Side-chain replacements in a minibinder against a DNA polymerase V subunit

The site posed a problem of mixed chemistry: a binder had to cover exposed aromatic and aliphatic side chains while accommodating the charges and backbone groups around them. The target was the autoproteolytic subunit of translesion error-prone DNA polymerase V from Bacteroidota. All structures and binding effects described here were computed, not measured.

Target sequence: MPPKMFISFIDARVSTGFPSPANDYLEKSIDLNEEFIKHPLSTFIFTTEGDSMKDAFIPPRSCLLIDRSLIPKTGDIVLAVLNGEFTVKYYEKRESSCRLVPANKKYKAVEITQEMEMQVWGVVIKIITDPKDLKYVCPC

Starting binder sequence: GMSQREFIRRALAYFREIDRLEALMEEAKRAGDEEAYERVLAEALEANRRFQELSSQFRIKDE

Folding the sequences together gives this model.
Amino acid sequence: MPPKMFISFIDARVSTGFPSPANDYLEKSIDLNEEFIKHPLSTFIFTTEGDSMKDAFIPPRSCLLIDRSLIPKTGDIVLAVLNGEFTVKYYEKRESSCRLVPANKKYKAVEITQEMEMQVWGVVIKIITDPKDLKYVCPC
Amino acid sequence: GMSQREFIRRALAYFREIDRLEALMEEAKRAGDEEAYERVLAEALEANRRFQELSSQFRIKDE
Repeated sequence: MPPKMFISFIDARVSTGFPSPANDYLEKSIDLNEEFIKHPLSTFIFTTEGDSMKDAFIPPRSCLLIDRSLIPKTGDIVLAVLNGEFTVKYYEKRESSCRLVPANKKYKAVEITQEMEMQVWGVVIKIITDPKDLKYVCPC
Repeated sequence: GMSQREFIRRALAYFREIDRLEALMEEAKRAGDEEAYERVLAEALEANRRFQELSSQFRIKDE
């Protein structure tokens, strides 16, 4: 089992304006591993160097938690290997195929055909980005 | 150095091994066999350590 590291948790819901009886909203702590990682042996970190997902708030140097145990669904962000190359893209399920869709106008979506070698390595469940890298992101 | 194709091949072998070990751990858990669970978990952690060592020697390039 991974070691626990408890960090204080401040719950903004205590600011709703209705008094709670007897300080029901006392400060608590959480362990980020337990909070974010559901399948530890199937989860790994991938650090992206590309910018094809910057408009999904994944600029270069973002750390991604990848869960291999999840079945990709349309709208998920996946880490995949396409023709021997790693790519991070939106996954779109089609009736007889799928597409890998960027979040950056500089790049084009790729329809996955039978001639292509594509394997999904997992679904992105968390994106961890240094705030200084977010200043280059256009949220449109 | 190792090619990206060779790294991918080794990573896929590791994924298959972890999937096998997780299935064994789930079976041991259902059977209440704590000794088997811990033995298989130790094997999975060692496989993970070897893969971390492998991946630290290779710089992945995406896009």

The 63-residue binder presented two helices and a terminal loop. Each candidate was made from, and compared with, the working design, meaning the best so far. Throughout, replaced residues belong to the binder, and the residues they touch belong to the target.

The first candidate had threonine in place of Ile8, glutamate in place of Asp19 and glutamine in place of Glu63. In helix 1, Ile8 had lain against target Val81, Gly84, Phe86 and Trp121, and Asp19 had paired with Arg68; terminal Glu63 had hydrogen-bonded to Asp51, Ser52, Phe86 and Tyr107. The set was a predicted loss for binding. The pose shifted and Gln63 lost those bonds, although the salt bridge survived. Thr8 no longer reached Trp121, suggesting that it was too small and polar for this patch.

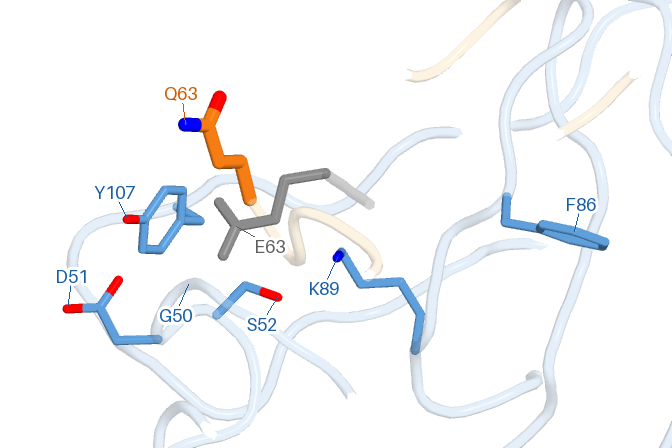
Glutamine in place of Glu63 near target Asp51, Ser52, Lys89 and Tyr107, with the old side chain gray, the new one orange and target residues blue. Each close-up shows one of several predicted models, with close polar atoms joined by dashes; the discussion ignores those that don't recur across predictions.

Next came leucine in place of Glu22, threonine in place of Arg59 and asparagine in place of Glu63. Glu22 had touched target Leu41 and Ser42, and Arg59, in the loop, had paired with Glu49. With these replacements, predicted binding held about steady, and they were not retained. Leu22 still met Leu41, Thr59 only grazed Glu49, and Asn63 kept just its backbone pairing with Phe86. The lost polar contacts were apparently dispensable.

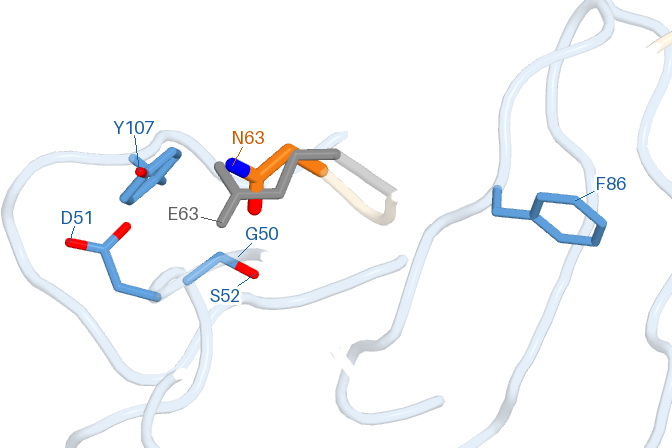
Asparagine in place of Glu63, with target Asp51, Ser52, Phe86 and Tyr107.

Another candidate carried glutamate in place of Gln4, phenylalanine in place of Ile8 and glutamate in place of Arg59. Gln4 had hydrogen-bonded to target Gly84 and Glu85, beside the patch covered by Ile8. This variant was predicted to associate far less readily. No reliable pose emerged; repulsion from target Glu85 and Glu49, or crowding by the new ring, may have contributed.

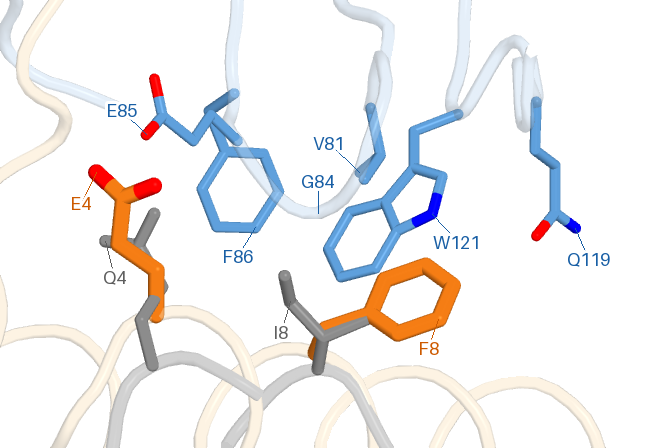
Phenylalanine in place of Ile8 and glutamate in place of Gln4, with target Val81, Glu85, Phe86 and Trp121.

Histidine in place of Asn48 and leucine in place of Phe51, helix 2 positions that had lacked stable target contacts, were combined with threonine in place of Arg59, the partner of Glu49. The target was predicted to find this a far tighter partner, and it became the working design. His48 hydrogen-bonded to the backbone of Pro40 and Thr43 and touched Leu41 and Phe44, Leu51 met Phe44, and Thr59 lay along Thr47 to Glu49. Closer engagement of helix 2 probably helped, although no replacement was tested alone.

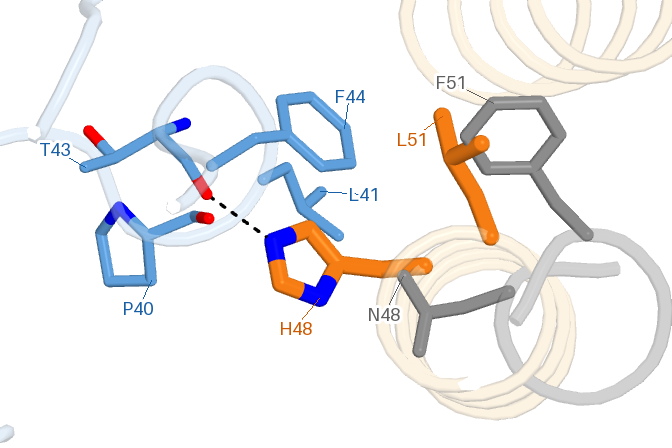
Histidine in place of Asn48 and leucine in place of Phe51, with target Pro40, Leu41, Thr43 and Phe44.

Arginine was then put in place of Leu12, Asp19 and Glu22, which had contacted target Gln119 and Trp121, Arg68, and Leu41, respectively. The combination counted as a loss for predicted binding. Arg12 hydrogen-bonded to Gln119 and Arg22 still touched Leu41, but Arg19 brought a positive charge beside Arg68. Exchanging a salt bridge for repulsion was the likeliest cost.

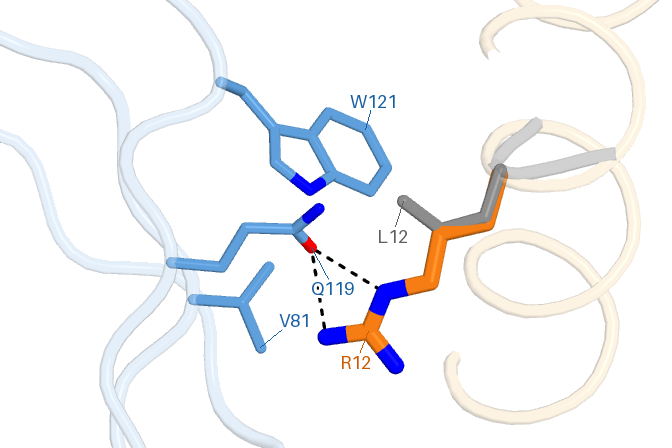
Arginine in place of Leu12, with target Val81, Gln119 and Trp121.

The next candidate had arginine in place of Leu51, tyrosine in place of Gln52 and glutamine in place of Asp62. Leu51 had covered target Phe44, Gln52 had bonded to the Ile45 backbone, and Asp62 had engaged Glu49, Ser52, Thr87, Val88 and Lys89. With these changes, predicted binding weakened sharply. The complex could not be modelled confidently, but a charge against Phe44 would plausibly be unfavorable.

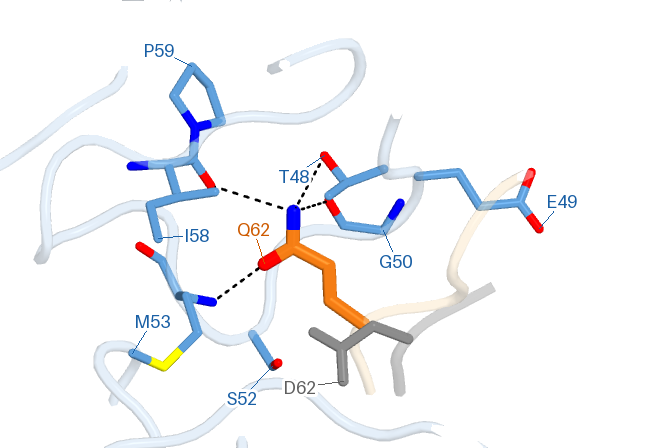
Glutamine in place of Asp62, with target Thr48, Glu49, Ser52 and Met53.

Leucine in place of Asp19, the partner of target Arg68, was tried with arginine in place of binder Leu41 and phenylalanine in place of Leu45. The former leucine had grazed the target's own Leu41, and the latter had rested on it. The variant was expected to associate much less readily. Its placement was uncertain, though leucine could not have preserved the salt bridge.

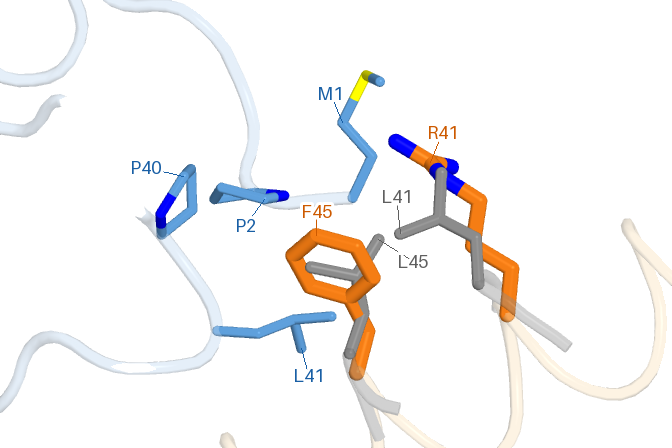
Phenylalanine in place of Leu45 and arginine in place of binder Leu41, with target Met1, Pro2, Pro40 and Leu41.

A further candidate used isoleucine in place of both Phe7 and Leu12, and methionine in place of Phe15. All had touched target Trp121; Phe7 had also reached Phe46 and Phe86, and Phe15 had reached Phe44 and Arg68. This made a much looser predicted partner. Ile7 lost stable contact, Ile12 moved to Val81 and Phe86, and Met15 kept only Trp121. Removing both rings probably left the aromatic surface poorly covered.

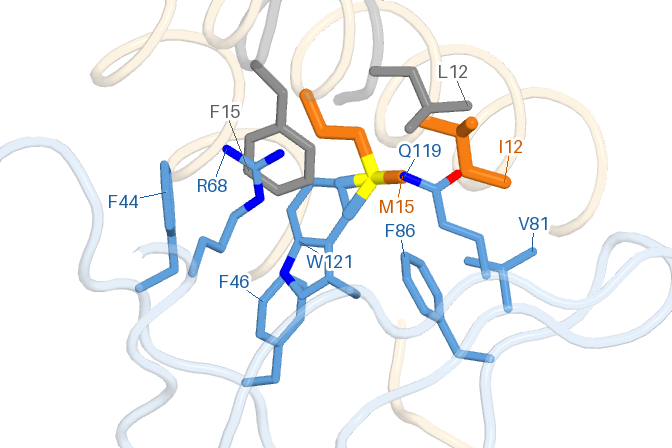
Methionine in place of Phe15 and isoleucine in place of Leu12, with target Phe44, Arg68, Phe86 and Trp121.

Isoleucine in place of Ala11 and lysine in place of Phe15, both neighbors of target Trp121, accompanied valine in place of Ile60, which had lain among Phe46, Thr48, Leu79 and Phe86. The set was a large predicted loss. No dependable structure was obtained; crowding at position 11 and a positive charge near Arg68 were possible causes.

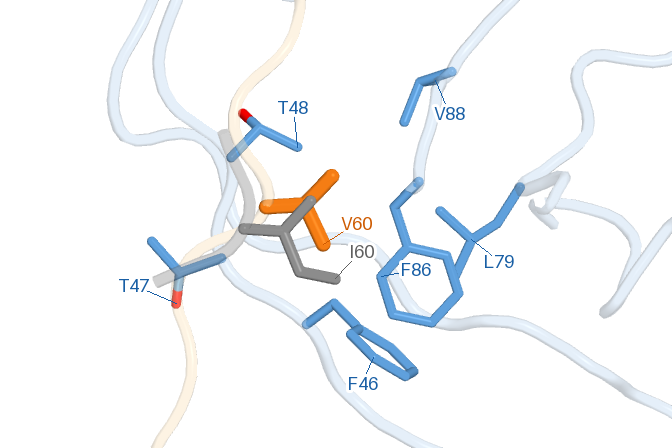
Valine in place of Ile60, with target Phe46, Thr48, Leu79 and Phe86.

Then came histidine in place of Leu51, tryptophan in place of Gln52 and asparagine in place of Ile60, at positions facing target Phe44, Ile45 and the Phe46 patch, respectively. With them, computed binding fell steeply. The pose was unresolved, but polar groups at 51 and 60 would presumably have suited their nonpolar surroundings poorly.

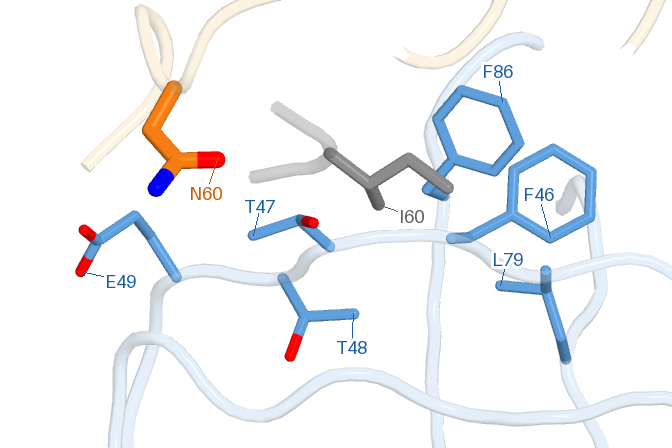
Asparagine in place of Ile60, laid onto the earlier design's pose, with target Phe46, Thr48, Leu79 and Phe86.

Tryptophan in place of Ile8 was combined with leucine in place of Thr59 and serine in place of Asp62. The old residues had contacted target Val81, Phe86 and Trp121; Thr47 to Glu49; and Ser52, Val88 and Lys89, among others. Association was predicted to occur far less readily. Trp8 kept the same neighbors, Leu59 lost Thr48, and Ser62 bonded to Ser52 but no longer reached Val88 or Lys89. Excess bulk at 8 and insufficient reach at 62 may both have mattered.

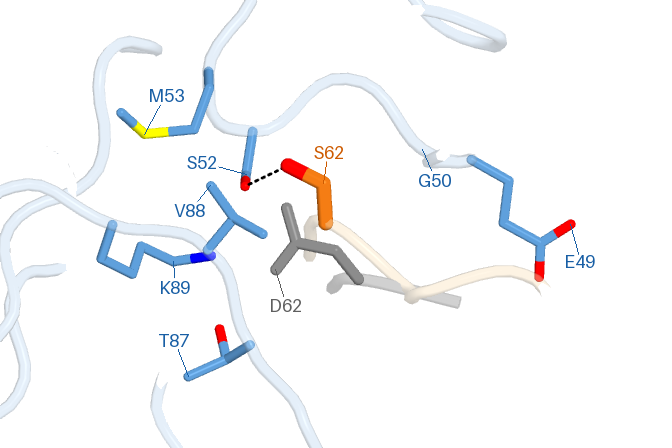
Serine in place of Asp62, with target Glu49, Ser52, Val88 and Lys89.

The following candidate had valine in place of Phe7, glutamate in place of Leu45 and glutamine in place of His48. Phe7 had covered target Phe46, Phe86 and Trp121, Leu45 had touched Leu41, and His48 had spanned Pro40 to Phe44. The target was expected to find it a looser partner. Val7 touched only Phe86, Glu45 scarcely met Leu41, and Gln48 lost Pro40 and Phe44, suggesting a poorer seat for helix 2.

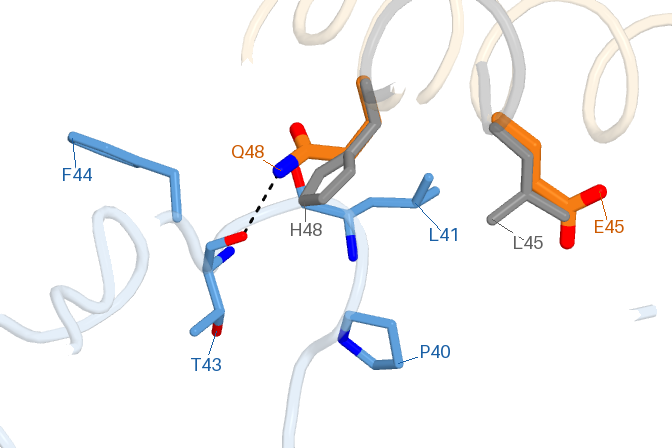
Glutamine in place of His48 and glutamate in place of Leu45, with target Pro40, Leu41, Thr43 and Phe44.

Asparagine in place of Leu12 came with serine in place of Ala44 and threonine in place of Ser55. Leu12 had touched target Gln119 and Trp121, Ala44 had met Leu41, and Ser55 had contacted the Ile45 backbone and Phe46. These ranked as a heavy loss for predicted binding. Asn12 hydrogen-bonded to both its neighbors, but Ser44 disengaged and Thr55 lost the Ile45 bond. Helix 2 seemed intolerant even of small changes.

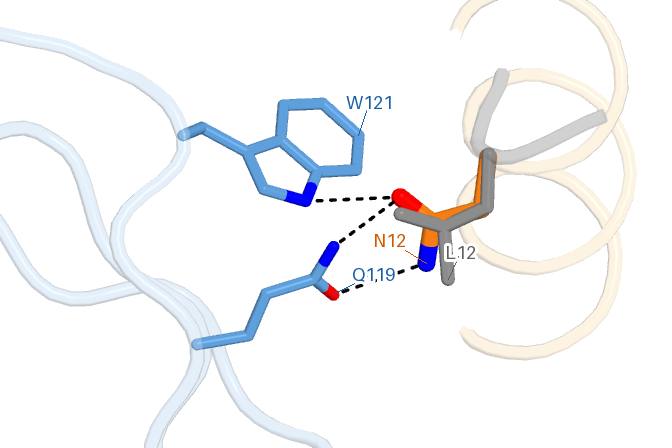
Asparagine in place of Leu12, with target Gln119 and Trp121.

Another set placed leucine in place of Ile8 and isoleucine in place of Phe15, both beside target Trp121, and methionine in place of Glu63, whose backbone had bonded to Lys89. With it, modelled binding weakened greatly. Leu8 and Met63 kept their predecessors' contacts, whereas Ile15 lost Phe44. That loss may have contributed, but the contacts hardly explained so large a decline.

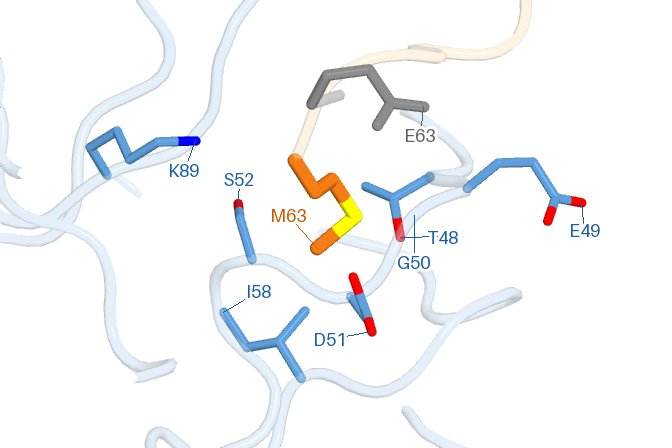
Methionine in place of Glu63, with target Glu49, Asp51, Ser52 and Lys89.

Isoleucine in place of both Gln4 and Thr59 was tried with tryptophan in place of Phe15. Gln4 had hydrogen-bonded to target Glu85, Thr59 had followed Thr47 to Glu49, and Phe15 had touched Phe44, Arg68 and Trp121. The variant was computed to associate much less readily. Ile4 lost the hydrogen bond and Ile59 lost Thr47. Trp15 kept its neighbors, but binder Ile18 and Ser55 lost contacts, perhaps because the larger ring wedged the surfaces apart.

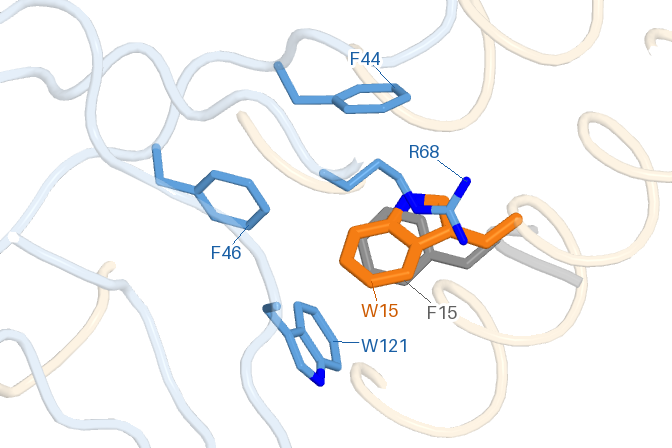
Tryptophan in place of Phe15, with target Phe44, Phe46, Arg68 and Trp121.

The next candidate carried tyrosine in place of Phe7 and alanine in place of Ile8, both contacts of target Phe86 and Trp121, with threonine in place of Ile18, which had touched Phe44. It was predicted to be a far looser partner. Tyr7 and Ala8 lost Trp121, Ala8 also lost Val81, and Thr18 merely brushed Arg68. Reduced nonpolar coverage was the probable cause.

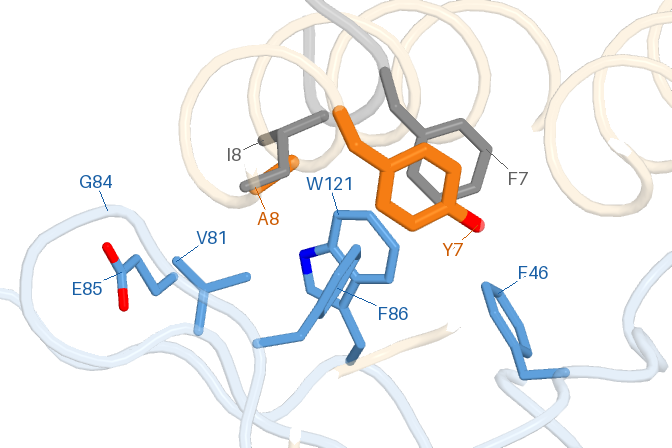
Alanine in place of Ile8 and tyrosine in place of Phe7, with target Phe46, Val81, Phe86 and Trp121.

Valine in place of Phe7 and arginine in place of Leu12, both of which had touched target Trp121, were joined by asparagine in place of Asp62, which had formed a salt bridge with Lys89. The set was a predicted gain for binding and became the working design. Val7 met Phe46 and Phe86, Arg12 hydrogen-bonded to Gln119, and Asn62 bonded to Glu49, Ser52, Val88 and Lys89. A neutral amide may have suited the neighborhood of acidic Glu49, though its effect was not isolated. The earlier losses involving Val7 and Arg12 may have come from their accompanying replacements.

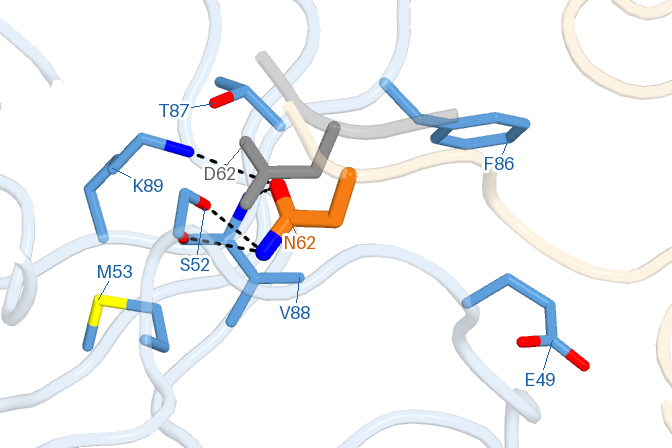
Asparagine in place of Asp62, with target Glu49, Ser52, Val88 and Lys89.

Phenylalanine in place of Arg12, methionine in place of Phe15 and arginine in place of Ile18 followed. Arg12 had bonded to target Gln119, Phe15 had spanned Phe44, Arg68 and Trp121, and Ile18 had grazed Leu41. With these, predicted binding dropped sharply. No trustworthy pose was available to explain it, but suspicion again fell on the removal of Phe15.

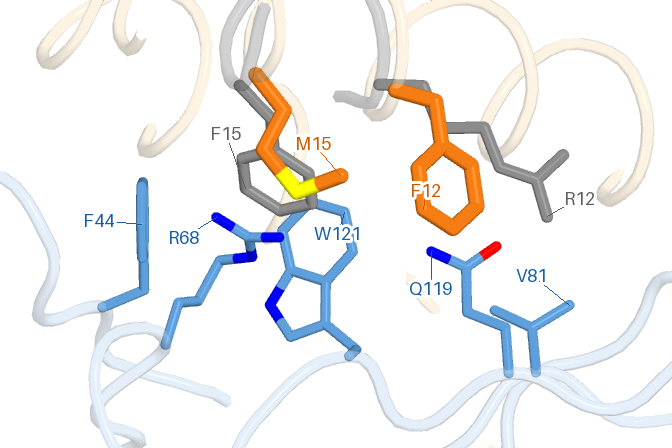
Phenylalanine in place of Arg12 and methionine in place of Phe15, with target Phe44, Arg68, Gln119 and Trp121.

Methionine in place of Arg12, lysine in place of Glu22 and aspartate in place of Asn62 altered contacts with target Gln119, Leu41 and the region around Lys89, respectively. This variant was predicted to associate less readily. Met12 rested on Gln119 and Trp121 without a hydrogen bond, Lys22 bonded to Ser42, and Asp62 restored the Lys89 salt bridge. The result was consistent with a preference for Arg12 or Asn62, without distinguishing between them.

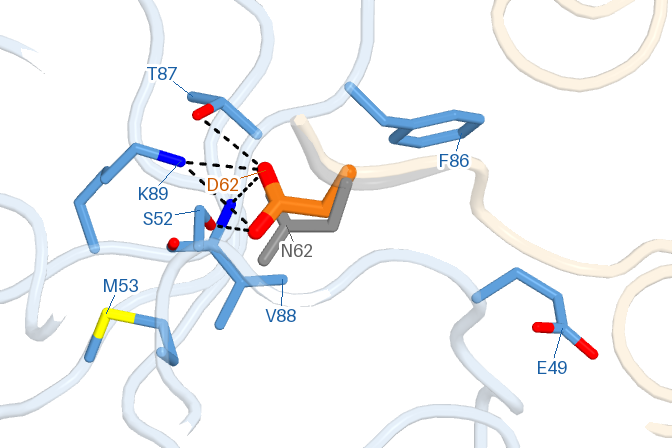
Aspartate in place of Asn62, with target Glu49, Ser52, Thr87 and Lys89.

The best design overall therefore carried Val7, Arg12, His48, Leu51, Thr59 and Asn62. It had a confidently modelled interface and was predicted to bind far better than the starting binder.

Final binder sequence: GMSQREVIRRARAYFREIDRLEALMEEAKRAGDEEAYERVLAEALEAHRRLQELSSQFTIKNE

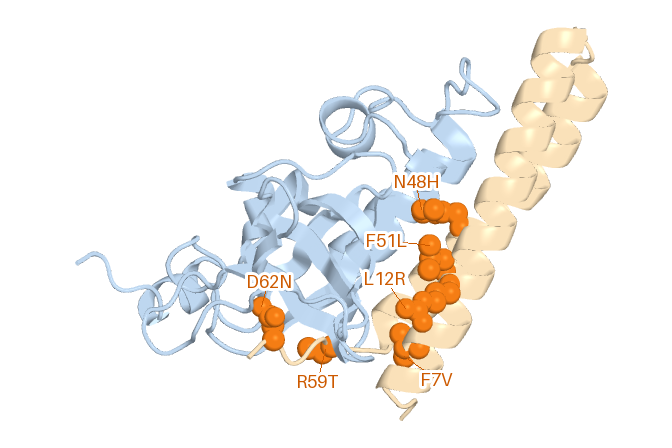
The final complex, with the target pale blue, the binder pale orange and side chains that differ from the start as orange spheres.

The predictions favored closely fitted nonpolar side chains over the target's aromatic surface: binder Ile8 against Val81, Phe86 and Trp121, a small Ala11 against Trp121, Phe15 between Phe44 and Trp121, Leu51 on Phe44, and Ile60 against Phe46 and Phe86. Valine sufficed at position 7. Around this core, they favored an acid at 19 for target Arg68, arginine at 12 for Gln119, and hydrogen bonds from His48, Gln52 and Ser55 to the target backbone between Pro40 and Ile45. In the loop, they favored threonine at 59 and a short amide at 62, while binder positions 22 and 63 appeared more permissive.

The changes to avoid, inferred only from grouped replacements, were resizing Ile8 or Phe15, placing polar groups at binder positions 44, 51 or 60, and setting like charges beside target Arg68 or Glu85.